Q: The target is an S-protein homolog from Cannabaceae, or possibly one domain of it.

Target sequence: MVMSNGIMVEGRTKVRIMNELEPVYLNLTCHCKSKDDDIGTKVVAYGEWFEFDFKPNIWGTTLFFCSMSWDNNNTVTTHNFDIYKSSRDKDKGSLCWWMIKVDKPCTRL

Starting minibinder, 79 residues: NSLMAIKLIEKTNPGYPFYALIESEYYDRVFEVIKEGDDYVIYTYDEDTDDEPEELYRTKNLDEAKDKWLELIEEFIEQ

Co-folded model of the target and the binder:
Amino acid sequence: MVMSNGIMVEGRTKVRIMNELEPVYLNLTCHCKSKDDDIGTKVVAYGEWFEFDFKPNIWGTTLFFCSMSWDNNNTVTTHNFDIYKSSRDKDKGSLCWWMIKVDKPCTRL
Amino acid sequence: NSLMAIKLIEKTNPGYPFYALIESEYYDRVFEVIKEGDDYVIYTYDEDTDDEPEELYRTKNLDEAKDKWLELIEEFIEQ
């Protein structure tokens, strides 16, 4: 048994989602869920973050996806991310830190 | 405008010290560093494809590899 001093218990994964929306500086609304768990809707101010943790299933099929959006003067931008997918992430460590940024509107190709 | 999500990992595994995933509506781009013999090699590829990873840089110096890995990531996200 591992004493909990803020240290993750073996086998658990933590996802942290940080709002780095520059230069808009708007709130980020996130709704994350898996087949079995609904994390609920979180509103994250610029420069802040939230996190949740879970135990990936033993079959290697755990998937969390998040719908992320911001509202700029009644224009809502929304995108969905696979924030955790066992086939991709199980060997990348137990803490998944994501920085959410504005993707540039167009490349100058 | 759209959103991108960036995950950066510095691993304790000396054979696989750095990994980054940049995900957006249009791409899932990886930048990773793998130790191959005496070299640290920086690869990039799209996560959703079967394409072979592309070698971008190679060095025997871990600190140089980390700096270059960060530079390549920053260059990608700023395009």

Where do the two meet?

A: The binder's first strand pairs its backbone with target Met99, Lys101 and Asp103. Its side chains cover a largely hydrophobic patch formed by target Met68, Trp70, His79, Phe81 and Trp98, and reach a charged stretch holding target Arg88, Asp89 and Lys92. All structures and binding outcomes here are computed predictions, with nothing measured in a lab.

Q: Each step starts from the best design so far, the incumbent. What do S2G and K11L do?

A: They make binding more likely, by the model, and both are kept. In the first strand, Gly2 gives up serine's contact with target His79 but retains the backbone hydrogen bond to target Asp103. In the following loop, Leu11 rests against target Lys92 as Lys11 does, without bringing two positive charges together. That relief may explain the gain, though the substitutions are not tested separately.

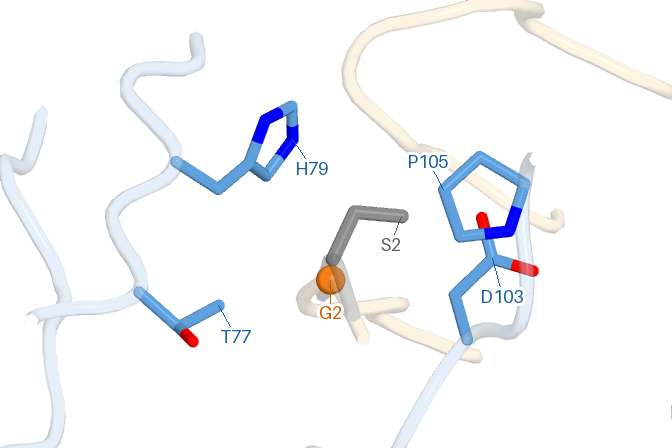
S2G near target His79 and Asp103, with the old side chain gray, the new one orange and target residues blue. Dashes in these pictures mark polar contacts in a single prediction; the text follows the consensus of the predictions, so the two can differ.

Q: What about M4L with I6W, both in the first strand?

A: The model rates this variant less likely to bind, so the incumbent stands. Position 4 still touches target Lys101 and Asp103, position 6 still touches target Met99 and Lys101, and the backbone pairing holds. The contacts do not explain the decline.

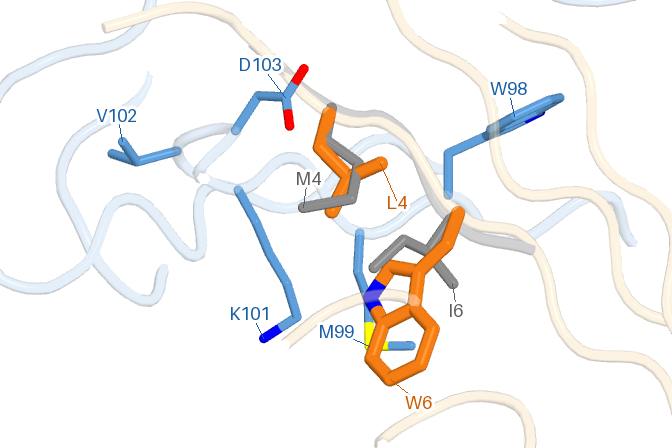
M4L and I6W beside target Met99, Lys101 and Asp103.

Q: And L3W on its own?

A: Binding becomes far less likely, by the model, and the substitution is dropped. Binder Leu3 nestles against target Met68, Trp70 and His79. Tryptophan reaches target Phe81 and hydrogen-bonds to His79, but loses Met68, while binder Ser24 loses a hydrogen bond to target Asp103. The double ring may be too bulky to sit where leucine does.

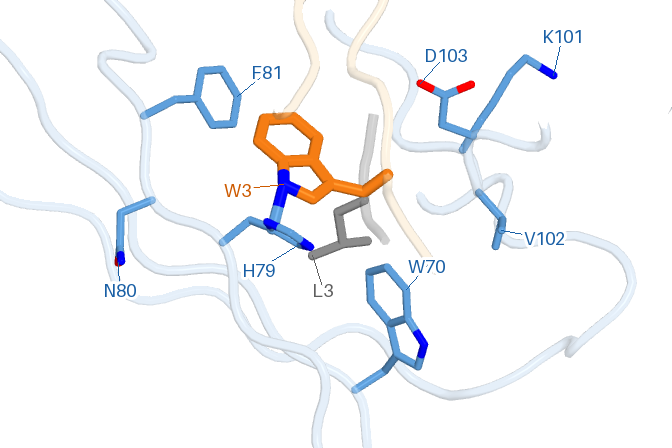
L3W among target Trp70, His79 and Phe81.

Q: How does L3F fare with I6L?

A: The predicted chance of binding is about the same, and the incumbent stays. Phe3 keeps leucine's partners and adds target Leu28, Thr77 and Ile100, whereas Leu6 holds target Met99 but loses Lys101. A gain and a loss could be cancelling, or neither substitution may matter much.

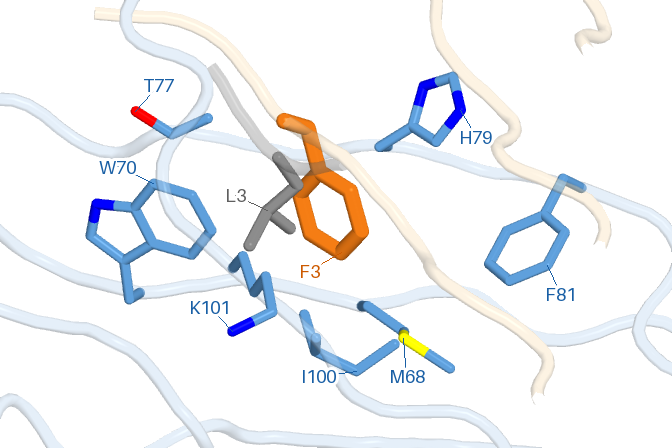
L3F with target Met68, Trp70, Thr77, His79 and Ile100.

Q: What happens with L21N, in the second strand?

A: It leaves the design less likely to bind, by the model, so Leu21 remains. Leucine lies against target Arg88 and Trp98, which asparagine only grazes. A small polar amide is probably a poor replacement for hydrocarbon next to the tryptophan ring.

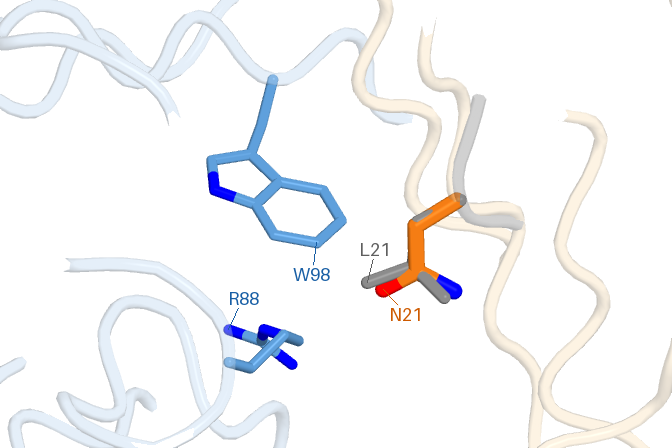
L21N beside target Arg88 and Trp98.

Q: What comes of I6S and T12L?

A: The model makes binding far less likely, and neither is kept. Ser6 loses isoleucine's packing against target Met99 and Lys101, along with the backbone bond to Met99. The binder shifts, and loop position 12, previously without a steady partner, meets target Trp97 and Leu109. Removing hydrophobic bulk from the paired strand plausibly loosens it, but T12L may contribute.

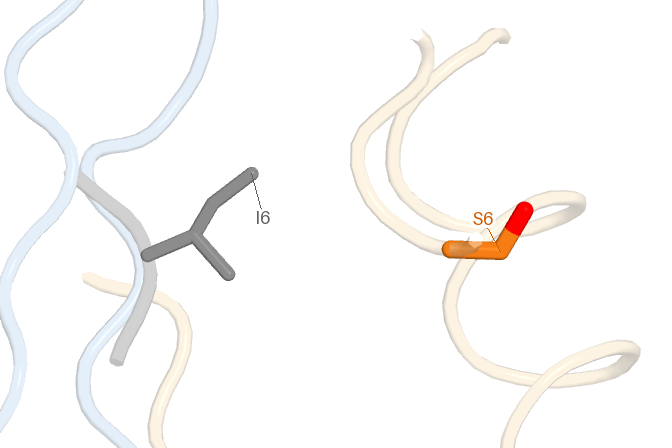
I6S with the old binder laid onto the new pose and no target residue near enough to draw.

Q: And Y19K together with F76I?

A: This pair is far less likely to bind, by the model, and is discarded. In the incumbent, second-strand Tyr19 leans on target Lys92, while Phe76 in the helix touches target Arg108 and bonds to it through the backbone. The variant cannot be placed reliably, so its contacts are unknown. Repulsion between the new lysine and target Lys92 is one possible cause.

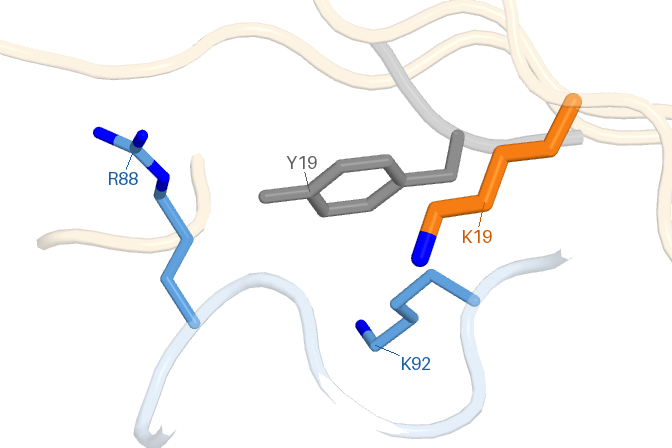
Y19K near target Arg88 and Lys92.

Q: What is the effect of M4Y and F76W?

A: Binding is more likely, by the model, and both join the incumbent. Tyr4 preserves methionine's contacts with target Lys101 and Asp103 and adds Val102. Trp76 loses target Arg108 and finds no lasting partner. Elsewhere, binder Leu3 regains target Phe81, lost in the first step, and binder Glu23 bonds to the backbone of target Asp82, close to its negative charge. The tyrosine ring may cover the target strand better, but its share cannot be isolated.

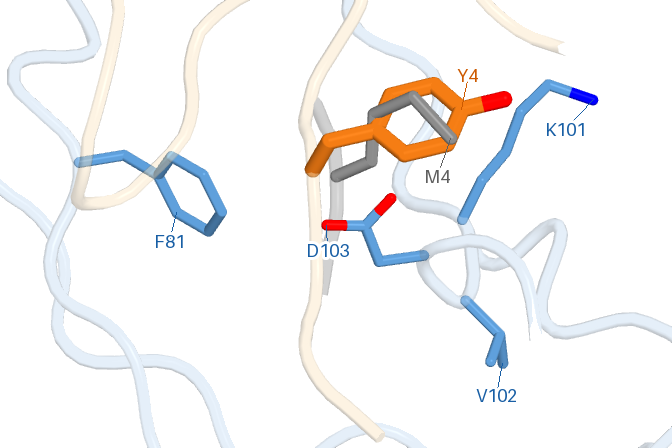
M4Y alongside target Lys101, Val102 and Asp103.

Q: How does the step with K7L and L21E turn out?

A: The predicted likelihood of binding falls sharply, so the incumbent holds. Binder Lys7 forms a salt bridge with target Asp89, and both it and binder Leu21 touch target Trp98. No dependable pose emerges for the variant. Removing the bridge while putting a charge beside that ring could hurt on both counts.

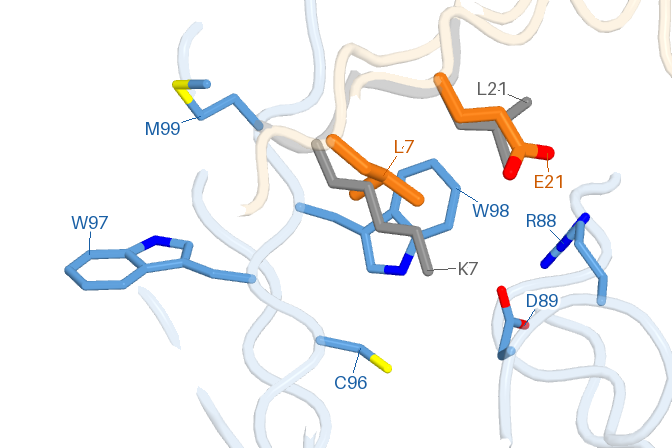
K7L and L21E laid onto the earlier design's pose, near target Arg88, Asp89 and Trp98.

Q: What does E23I do in the second strand?

A: It makes the design far more likely to bind, by the model, and is carried forward. Glu23 has a salt bridge to target Arg88 and a bond to the backbone of target Asp82, but sits near that residue's like charge. Ile23 gives these up, keeps target Phe81 and adds Trp98. A hydrophobic side chain apparently suits these aromatic rings well enough to outweigh a salt bridge. Farther away, binder Leu8 gains contact with target Met1 and Met3 and pairs its backbone with target Ser4.

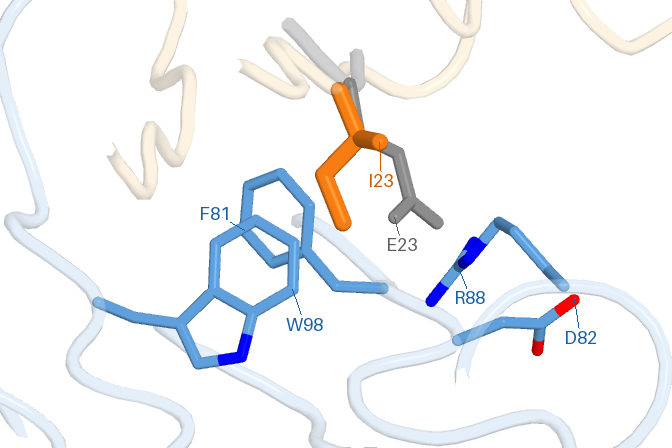
E23I among target Phe81, Asp82, Arg88 and Trp98.

Q: What about K7H with L11I?

A: By the model, binding is far less likely, and both are rejected. His7 still touches target Trp98, but the salt bridge to Asp89 is gone, as might be expected of a shorter, mostly neutral side chain. Ile11 only brushes target Gly6 and Lys92, where leucine has steady contact with Lys92. Either loss could matter.

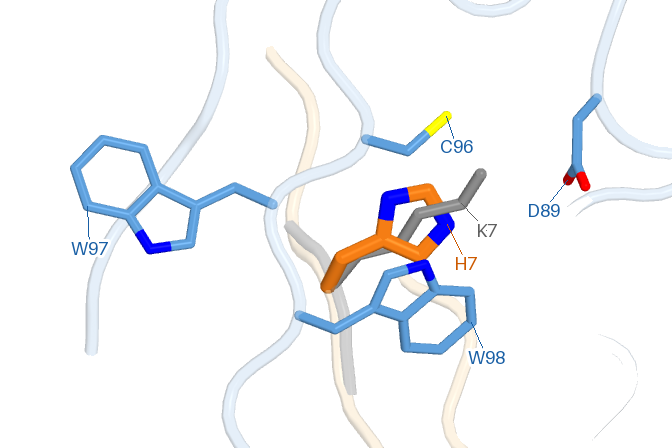
K7H beside target Asp89 and Trp98.

Q: And E10L with F18M?

A: The variant is far less likely to bind in the prediction and is set aside. Binder Glu10 and Phe18, on the first and second strands, both touch target Met3, and Glu10 pairs its backbone with target Ser4 and Gly6. Neither replacement keeps a stable contact, the binder moves, and its Leu8 also releases the target's N-terminal segment. Holding that segment appears to matter.

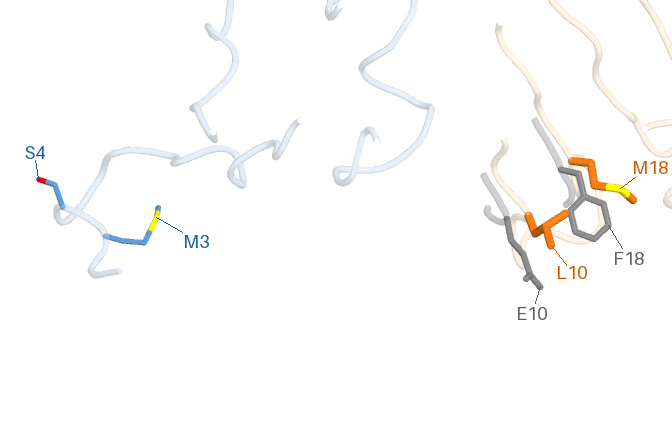
E10L and F18M near target Met3 and Ser4.

Q: What follows from Y27R and I77W?

A: A large drop in the modelled likelihood of binding leaves the incumbent in place. Third-strand Tyr27 only skims target Asp103, and Arg27 has no steady partner. In the helix, Trp77 trades a backbone bond to target Arg108 for glancing contact with target Val102 and Lys104. Binder Leu8 again loses the target's N-terminal segment, though the local changes do not show why.

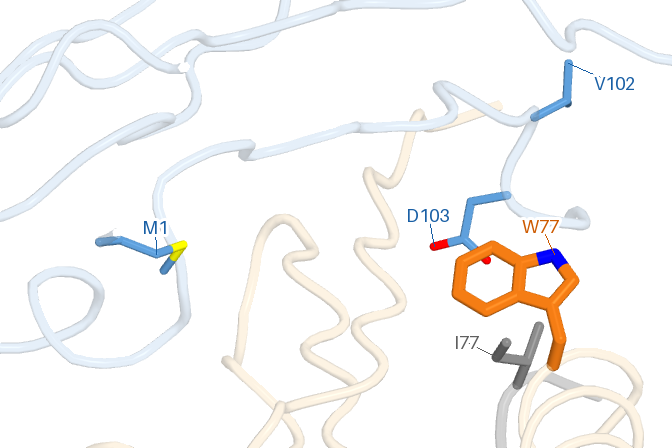
I77W with target Met1, Val102 and Asp103.

Q: How do I9N and Y19W fare?

A: They make binding far less likely, by the model, so neither stays. First-strand Ile9 lies against target Lys92, whereas Asn9 hydrogen-bonds to its backbone. Trp19 touches that lysine just as tyrosine does. Binder Leu8 loses target Met1, Met3 and Ser4 here too. The new hydrogen bond seems not to repay the lost packing, although the larger ring may also interfere.

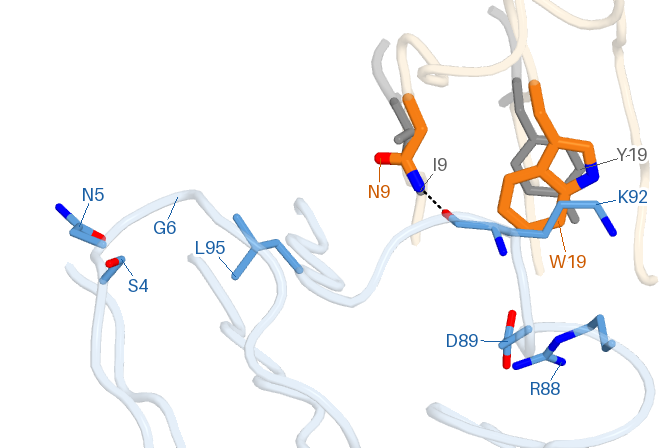
I9N and Y19W near target Ser4, Gly6 and Lys92.

Q: What about two loop substitutions, Y16F and E25Y?

A: The model finds binding less likely, and the incumbent is retained. Phe16 preserves the contact with target Lys92. Glu25 touches target His79 and hydrogen-bonds to the backbone of target Asn80, while Tyr25 loses the bond and hardly meets His79. A salt bridge from binder Asp28 to target Arg88 also disappears. These polar losses may account for the decline.

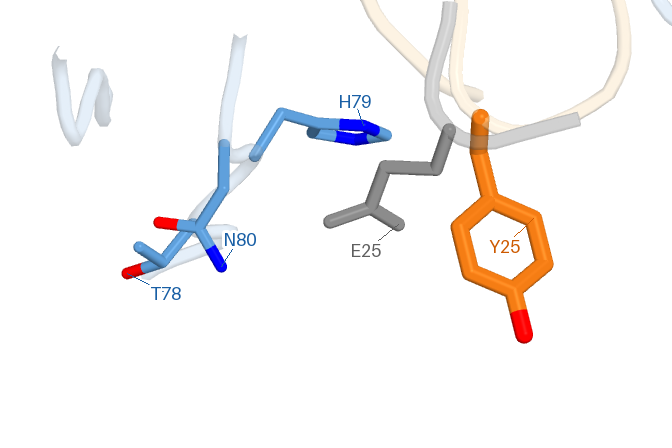
E25Y beside target Thr78, His79 and Asn80.

Q: What does K7L do alone?

A: It is far less likely to bind, by the model, so Lys7 stays. Leucine keeps target Trp98 and adds Cys96 and Trp97, but cannot form the salt bridge with target Asp89. Binder Leu3 and Leu8 also lose some packing. Every replacement tried at position 7 removes lysine's full positive charge, which suggests that the bridge is worth more than extra hydrophobic contact.

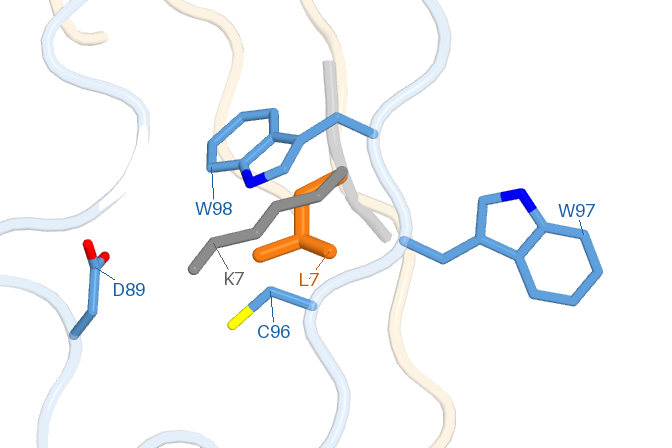
K7L among target Asp89, Cys96, Trp97 and Trp98.

Q: And L11V?

A: Predicted binding becomes far less likely, and Leu11 is kept. Leucine reaches target Lys92, but the shorter valine makes no consistent contact with the target. Binder Glu74 also loses target Met1. Valine and isoleucine both branch next to the backbone and both lose the hold on Lys92, so shape and reach probably count here as well as hydrophobicity.

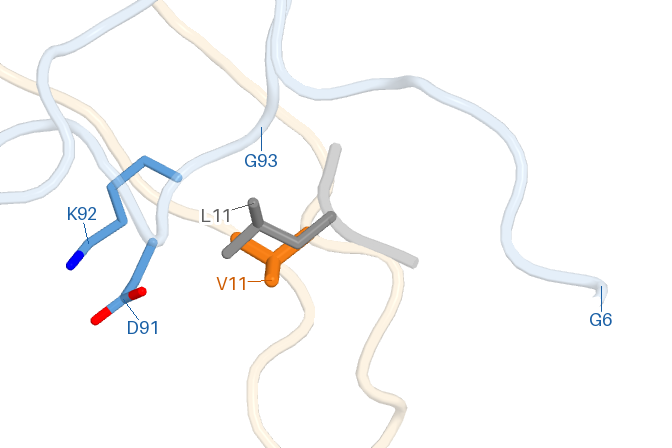
L11V near target Gly6 and Lys92.

Q: Which design comes out best overall?

A: The one carrying S2G, M4Y, K11L, E23I and F76W. By the model, it is far more likely to bind than the start, and its interface is predicted with confidence.

Final sequence: NGLYAIKLIELTNPGYPFYALIISEYYDRVFEVIKEGDDYVIYTYDEDTDDEPEELYRTKNLDEAKDKWLELIEEWIEQ

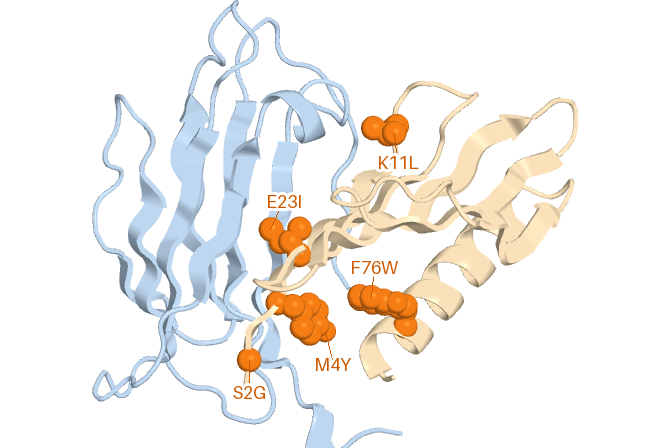
The final complex, with the target pale blue, the binder pale orange and side chains that differ from the start as orange spheres.

Q: What does this target want from a binder?

A: The predictions favor a first strand that pairs with target Asp103, Lys101 and Met99 through binder positions 2, 4 and 6, and with target Ser4 and Gly6 through positions 8 and 10. Tyr4 and Ile6 add packing along that strand. Over the target's aromatic patch, they favor medium-sized hydrophobic side chains: binder Leu3, Leu21 and especially Ile23. They also favor binder Lys7 opposite target Asp89 and binder Leu11 against target Lys92. Support for binder Gly2, Tyr4, Ile6, Ile9, Tyr19, Glu25 and Trp76 is less direct, since it comes from paired substitutions.

In the binder, the predictions argue against tryptophan at 3, losing the charge at 7, valine at 11, polar side chains at 21 or 23, and changes that release the target's N-terminal segment.